# Fitting a nanobody to a STY4528 family protein

The surface this nanobody covers is a patch of leucine-rich strands, bordered by polar loops and a helix bearing methionine and charged side chains. It belongs to a STY4528 family pathogenicity island replication protein from Enterobacteriaceae.

Target sequence: MKSDDRLLFLSNPQQSVPKRLLLARNLSPREKFTWQLLRLHACDDGSGVFPSYNELQGWLSDQPESEKASRSTVSNALMMLRITRWLSLCQRLRDEQSGRITGNLYALHDAPLTHADACRMDS

Starting nanobody: EVQLVESGGGVVQPGGSLRLSCVASRISLSDNVVAWYRQTPGNQRDWLATIFNGGGTNYADSVKGRFTVSRDNAKNTVYLQMNSLRPEDTALYYCRDLTYNYWGQGTLVTVSS

Predicted structure:
């Protein structure tokens, strides 16, 4: 595992993909699948490990037996989830001793945040 | 060592209100994502509400409109205001620092006539 990023999923109890995600007209099928890959990595207590770019490249390939998706394919999918407020960057994680950023804390949502709530995710 | 300590639990009649507090030591909650959970015997802890470091909040459907999470950074404290309490709200209530994954020890809320 190469990602230091952490993932939160804090939502109502659910065992299925949200209907609003599946029927969203502002996300591509790949972006909807990316949401599901992130959800898979959350534990029962709502915490989890954000998958690495290398892992996402493998899972998001159109030709999975022969090639990986590009890094920009992965970054574009993640960016679309952030733009549509299905995913939020909540906090930069810092090493206490050096002050250096060691990773990011993301929150995955089971419905898009309102614009006002999205603006309050990071301080 | 980091500690989160919940307080404010007790016995209350249906329709009543309680305010729970979660006070942290050796960690600042003002920069962190903090959530409330509850647990009944034999069950997993259920997520209830979250307050993010920028002040945004999110709630489980079962408590939305009845519970409110807030933060007082000067006191390093996160609160859960619980209104319109029902017997099914009876549980052990926990706060959790989600940024660094610390749990409190819990405070008991009993709603009964």
């Amino acid at each position: 595992m190469k990602s230091d990023d952490r993932l939160l999923f804090l939502s109502n109890p659910q065992q299925s993909v949200p209907k609003r995600l599946l029927l969203a007209r502002n996300l591509s099928p790949r972006e909807k699948f990316t949401w599901q890959l992130l959800r898979l990595h959350a534990c029962d207590d709502g915490s989890g490990v954000f998958p690495s770019y290398n892992e996402l490249q493998g899972w998001l390939s159109d030709q999975p037996e022969s090639e990986k998706a590009s890094r920009s394919t992965v970054s574009n999918a993640l960016m679309m989830l952030r733009i549509t407020r299905w995913l939020s960057l909540c906090q930069r994680l810092r090493d206490e001793q050096s002050g250096r950023i060691t990773g990011n804390l993301y929150a995955l949502h089971d419905a898009p945040l309102t614009h006002a709530d999205a603006c309050r995710m990071d301080s | 060592e980091v500690q989160l300590v919940e307080s404010g639990g007790g016995v209350v009649q249906p329709g009543g209100s309680l305010r729970l507090s979660c006070v942290a030591s050796r960690i600042s909650l003002s920069d962190n994502v903090v959530a409330w959970y509850r647990q009944t015997p034999g069950n997993q802890r259920d997520w209830l509400a979250t307050i993010f470091n920028g002040g945004g909040t999110n709630y489980a459907d079962s408590v939305k409109g009845r519970f409110t999470v807030s933060r007082d950074n000067a006191k390093n404290t996160v609160y859960l205001q619980m209104n319109s309490l029902r017997p099914e709200d009876t549980a052990l209530y926990y706060c959790r620092d989600l940024t660094y994954n610390y749990w409190g020890q819990g405070t008991l809320v009993t709603v009964s006539s």

Numbering is sequential along each chain and follows no antibody scheme. All structures and outcomes here are computed predictions, untested in the laboratory.

At the start, the nanobody's CDR1 loop hydrogen-bonds to target Gln91, CDR2 lies against target Cys90, Arg120 and Met121, and CDR3 reaches target Arg6, Leu8, Leu10 and Asp45. Each candidate is built from the best design so far, the incumbent, and compared with it. Replacements are always in the binder.

## Phenylalanine in place of Gly56

Phenylalanine in place of Gly56, in CDR2, is predicted to boost binding greatly. Glycine offers only a backbone hydrogen bond to target Arg120. Phenylalanine keeps that bond and lays its ring against target Leu113, Asp117, Arg120 and Met121, while binder Phe52 gains contact with target Ala107. The ring probably buries surface that glycine leaves open, since even charged side chains have nonpolar stems. This candidate becomes the incumbent.

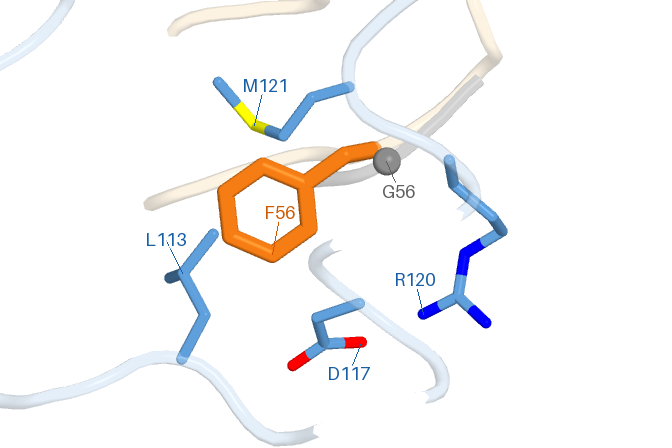
Phenylalanine in place of Gly56 beside target Leu113, Asp117, Arg120 and Met121, with the old side chain gray, the new one orange and target residues blue. Each close-up shows one of several predicted models, with close polar atoms joined by dashes; the text goes by what most predictions agree on, which may be fewer bonds.

## Glutamate in place of Val33, methionine in place of Gly54

With glutamate in place of Val33 in CDR1 and methionine in place of Gly54 in CDR2, the candidate ranks far lower. In the incumbent, Val33 rests on target Leu105 and Gly54 bonds to the backbone of target Arg120. The candidate cannot be placed reliably, so its contacts offer no explanation.

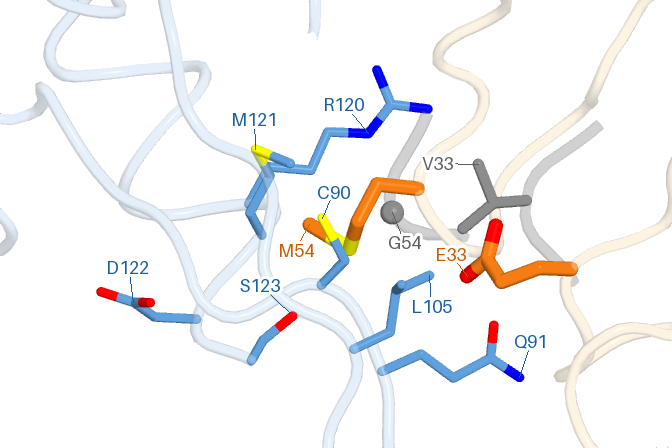
Glutamate in place of Val33 and methionine in place of Gly54, with target Cys90, Gln91, Leu105 and Arg120.

## Aspartate in place of Gly54

Predicted affinity is much lower with aspartate in place of Gly54. Again no dependable binding arrangement emerges. Glycine's close backbone approach to target Arg120 may leave little room for a side chain, which would also fit the methionine result.

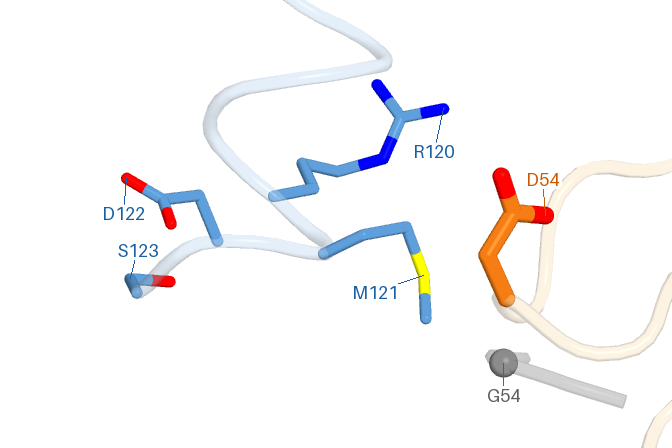
Aspartate in place of Gly54 near target Arg120, Met121, Asp122 and Ser123.

## Phenylalanine in place of Asn32

Phenylalanine in place of Asn32, in CDR1, is predicted to be very harmful. Asparagine hydrogen-bonds to target Gln91, whereas the ring only grazes it. A bulky nonpolar group seems poorly suited to this polar spot.

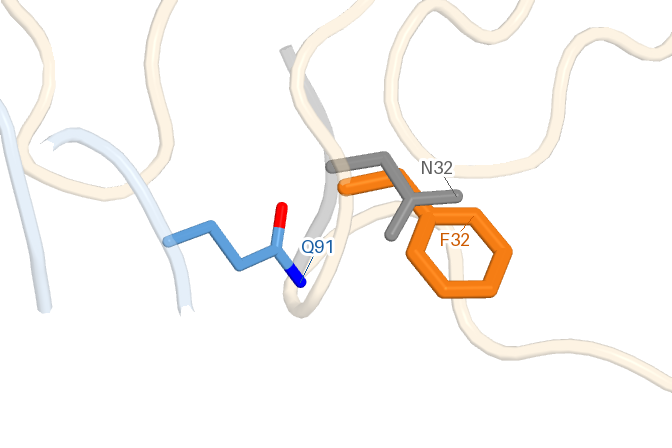
Phenylalanine in place of Asn32 beside target Gln91.

## Valine in place of Asn58

Valine in place of Asn58, in CDR2, is far inferior by the score. A hydrogen bond to the backbone of target Leu10 gives way to nonpolar contact with that residue. Some packing appears elsewhere, but binder Arg96 loses its salt bridge to target Asp45, and binder Phe52 leaves target Ala107. The asparagine may help hold the wider interface in register.

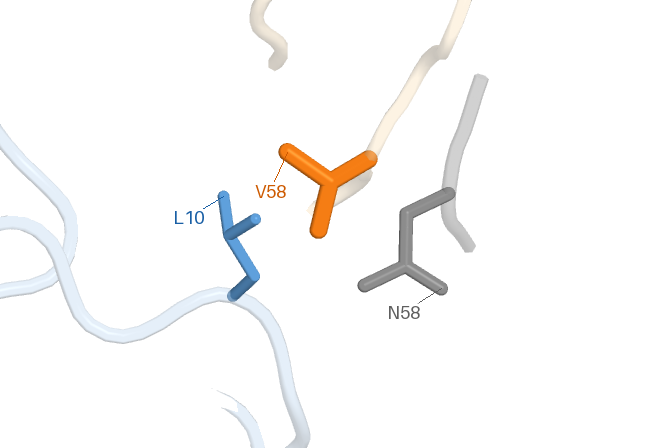
Valine in place of Asn58 next to target Leu10.

## Serine in place of Asn53, aspartate in place of Asn101

Together, serine in place of Asn53 in CDR2 and aspartate in place of Asn101 in CDR3 are predicted to diminish binding sharply. Both asparagines only brush the target. Serine adds a hydrogen bond to the backbone of target Ser123, while aspartate finds no lasting partner. Elsewhere, binder Trp47 trades target Leu10 and Ser11 for Asp44, and binder Asn32 loses its bond to target Gln91. This rearrangement may be costly, but neither replacement can be singled out.

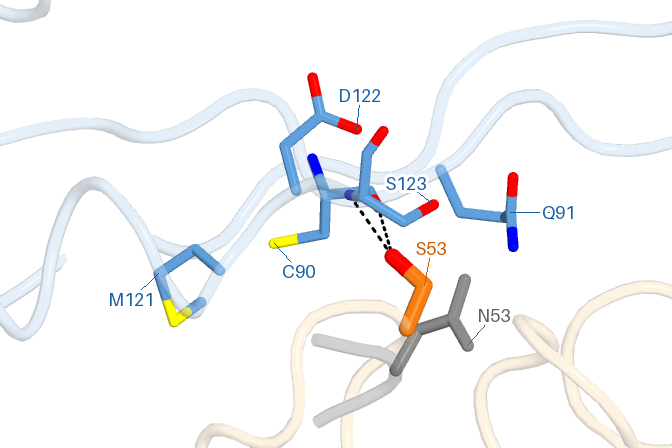
Serine in place of Asn53, with target Cys90, Met121 and Ser123.

## Isoleucine in place of Val33, arginine in place of Tyr100

Isoleucine in place of Val33, with arginine in place of Tyr100 in CDR3, leaves predicted affinity about the same. Isoleucine touches target Cys90 and Gln91 instead of Leu105. Arginine exchanges tyrosine's hydrogen bond to the backbone of target Arg94 for a salt bridge with target Glu96. Binder Asn32 loses its bond to target Gln91 here too, so that bond appears dispensable in some settings. The incumbent stays.

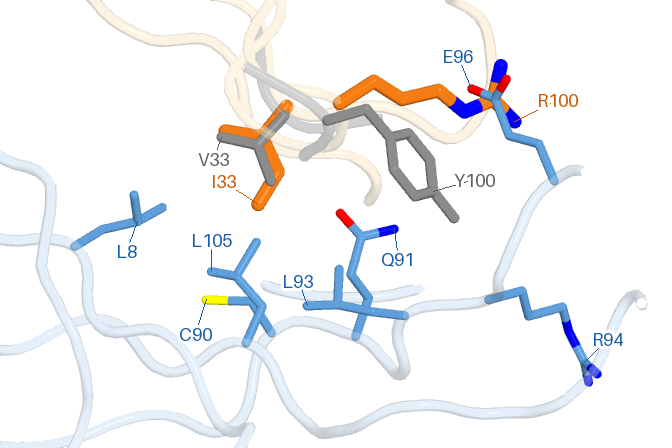
Isoleucine in place of Val33 and arginine in place of Tyr100, with target Cys90, Gln91, Arg94, Glu96 and Leu105.

## Arginine in place of Tyr100

On its own, arginine in place of Tyr100 ranks roughly level with the incumbent and is not kept. The salt bridge to target Glu96 again replaces the bond to target Arg94. Charged groups pay a price for shedding water, which may be why the exchange yields no advantage.

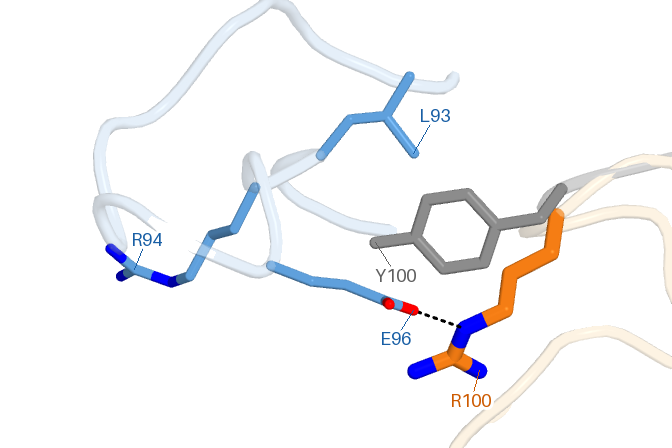
Arginine in place of Tyr100 near target Leu93, Arg94 and Glu96.

## Glutamine in place of Gly55, tyrosine in place of Phe56

The candidate with glutamine in place of Gly55 and tyrosine in place of Phe56, both in CDR2, ranks higher. Glutamine preserves the backbone bond to target Arg120. Tyrosine covers the same target residues as phenylalanine, though without its backbone bond. New packing joins binder Val33 to target Leu8, binder Phe52 to target Leu10, and binder Asn53 to target Cys90, suggesting a snugger overall fit. The credit belongs to the pair, and both pass into the new incumbent.

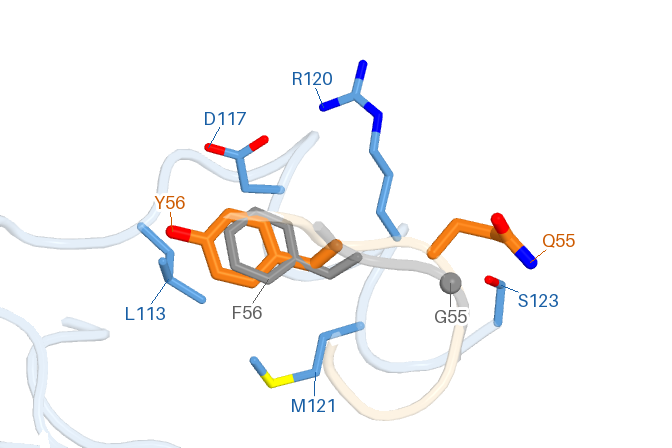
Glutamine in place of Gly55 and tyrosine in place of Phe56, with target Leu113, Asp117, Arg120 and Met121.

## Leucine in place of Asn32, asparagine in place of Gln55

With leucine in place of Asn32 and asparagine in place of Gln55, predicted affinity is far lower. The hydrogen bonds to target Gln91 and Arg120, respectively, fade to glancing contacts, and binder Tyr56 also comes away from Arg120. Leucine echoes the nonpolar phenylalanine at position 32, but either replacement could be responsible.

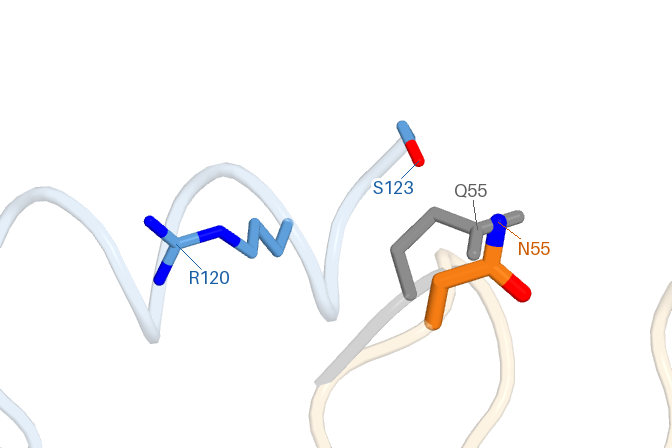
Asparagine in place of Gln55 beside target Arg120 and Ser123.

## Valine in place of Phe52

Valine in place of Phe52, in CDR2, is predicted to diminish binding substantially. The ring spans target Leu10, Ala107 and Met121, whereas valine reaches only Cys90 and Met121. Binder Tyr37 also loses its hold on target Asp45, although binder Arg96 gains a hydrogen bond there. Valine is probably too small to bridge this hydrophobic patch.

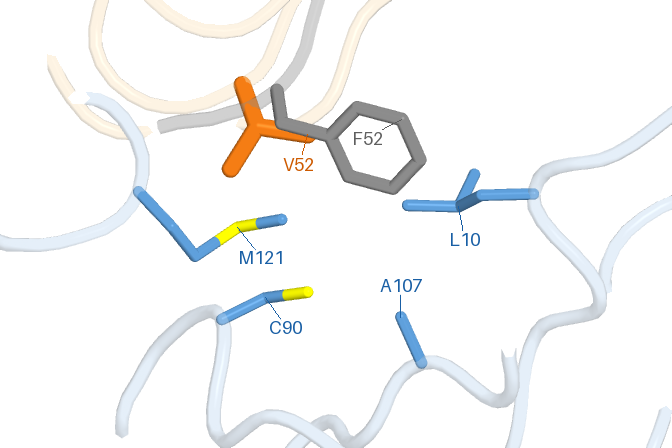
Valine in place of Phe52 among target Leu10, Cys90, Ala107 and Met121.

## Asparagine in place of Thr50 and Thr99

Asparagine in place of both Thr50 in CDR2 and Thr99 in CDR3 gives a markedly inferior candidate by the score. Thr50 sits against target Leu10, while Thr99 hydrogen-bonds to target Arg6 and Gln91 and touches Leu105. Losing threonine's methyl group beside these leucines could matter, but the new complex is too uncertain to show it.

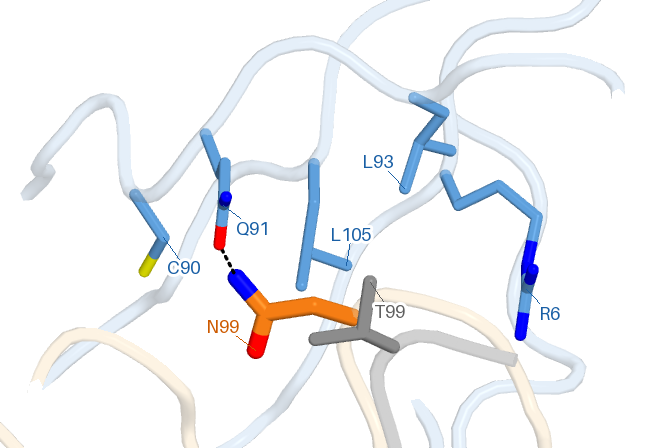
Asparagine in place of Thr99, with target Arg6, Gln91 and Leu105.

## Histidine in place of Tyr56

Histidine in place of Tyr56 is predicted to be harmless but no improvement, so tyrosine stays. The smaller ring still meets target Leu113, Asp117, Arg120 and Met121. This site appears to welcome a flat ring without demanding a particular one.

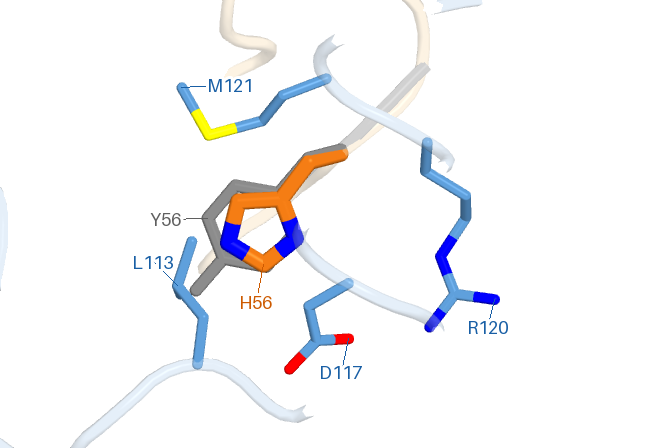
Histidine in place of Tyr56 against target Leu113, Asp117, Arg120 and Met121.

## Phenylalanine in place of Thr50, glutamate in place of Tyr56

Phenylalanine in place of Thr50, combined with glutamate in place of Tyr56, ranks much lower. No trustworthy pose results. Phenylalanine might crowd target Leu10, and glutamate might be repelled by target Asp117 where the tyrosine ring sat, but both ideas are conjecture.

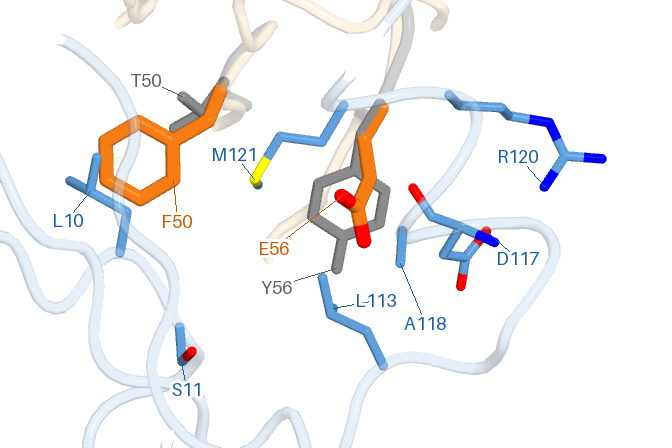
Phenylalanine in place of Thr50 and glutamate in place of Tyr56, overlaid on the incumbent's pose near target Leu10, Leu113, Asp117 and Arg120.

## Glycine in place of Tyr56, arginine in place of Asn58

Glycine in place of Tyr56 and arginine in place of Asn58 are jointly predicted to be highly harmful. The nanobody shifts on the target, and glycine holds none of the ring's contacts. Arginine gives up asparagine's bond to target Leu10, forming a salt bridge with target Glu31 and touching Met80. Binder Tyr37 parts from target Asp45, and binder Phe52 from target Leu10. The new contacts apparently cannot make up for the disrupted ones.

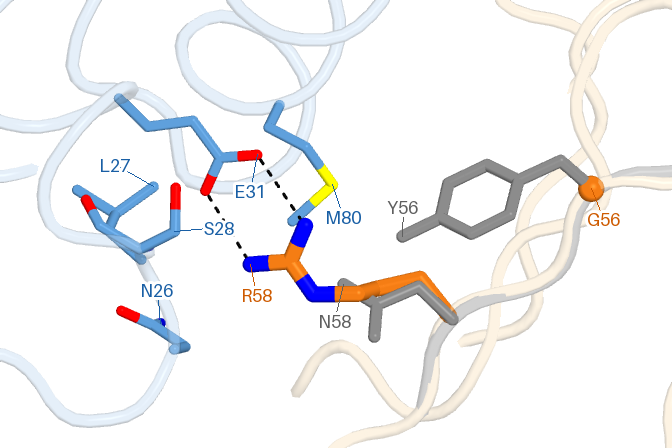
Glycine in place of Tyr56 and arginine in place of Asn58, with the old binder overlaid on the new pose near target Glu31 and Met80.

## Arginine in place of Leu98

Arginine in place of Leu98, in CDR3, makes predicted affinity far lower. Leucine nestles against target Leu8 and Leu10 while its backbone bonds to target Arg6. The candidate has no reliably modelled position, but a positive charge plausibly fits badly on a greasy patch near another arginine.

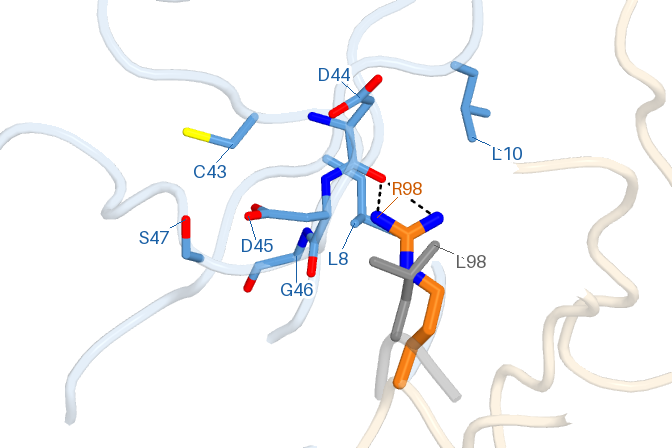
Arginine in place of Leu98, with target Leu8, Leu10 and Asp45.

## The resulting design

The best design overall carries glutamine in place of Gly55 and tyrosine in place of Gly56. It ranks far higher than the start, and its interface is predicted with confidence.

Final sequence: EVQLVESGGGVVQPGGSLRLSCVASRISLSDNVVAWYRQTPGNQRDWLATIFNGQYTNYADSVKGRFTVSRDNAKNTVYLQMNSLRPEDTALYYCRDLTYNYWGQGTLVTVSS

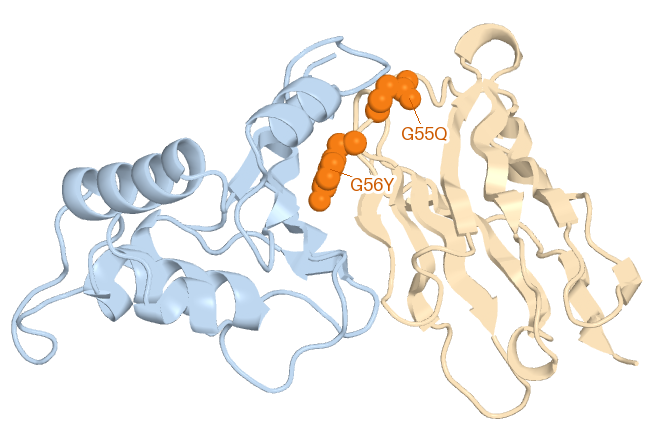
The whole final complex, with the target pale blue, the binder pale orange and side chains that differ from the start as orange spheres.

## What this target wants from a binder

The predictions favor an aromatic ring at binder position 56, lying across target Leu113, Asp117, Arg120 and Met121. Phenylalanine brings a large gain over glycine, tyrosine paired with Gln55 improves on that, and histidine does about as well as tyrosine. On the neighboring hydrophobic patch, around target Leu8, Leu10 and Ala107, they favor the binder's large Phe52 and nonpolar Leu98.

Around this core, the preferred binder keeps Gly54 small, Asn32 polar toward target Gln91, and Asn58 bonded to the backbone of target Leu10. It also retains Thr50 and Thr99, though these are changed only in paired replacements. Binder Tyr37, Trp47, Asp61 and Arg96 grip the target's loops and are never varied.

The predictions argue against shrinking position 52, removing the ring at 56, adding a side chain at 54, putting a charge at 98, or exchanging the asparagines at 32 and 58 for nonpolar residues. New salt bridges bring no predicted gain in these candidates. The favored approach is to cover more of the target's nonpolar surface while preserving the polar contacts around it.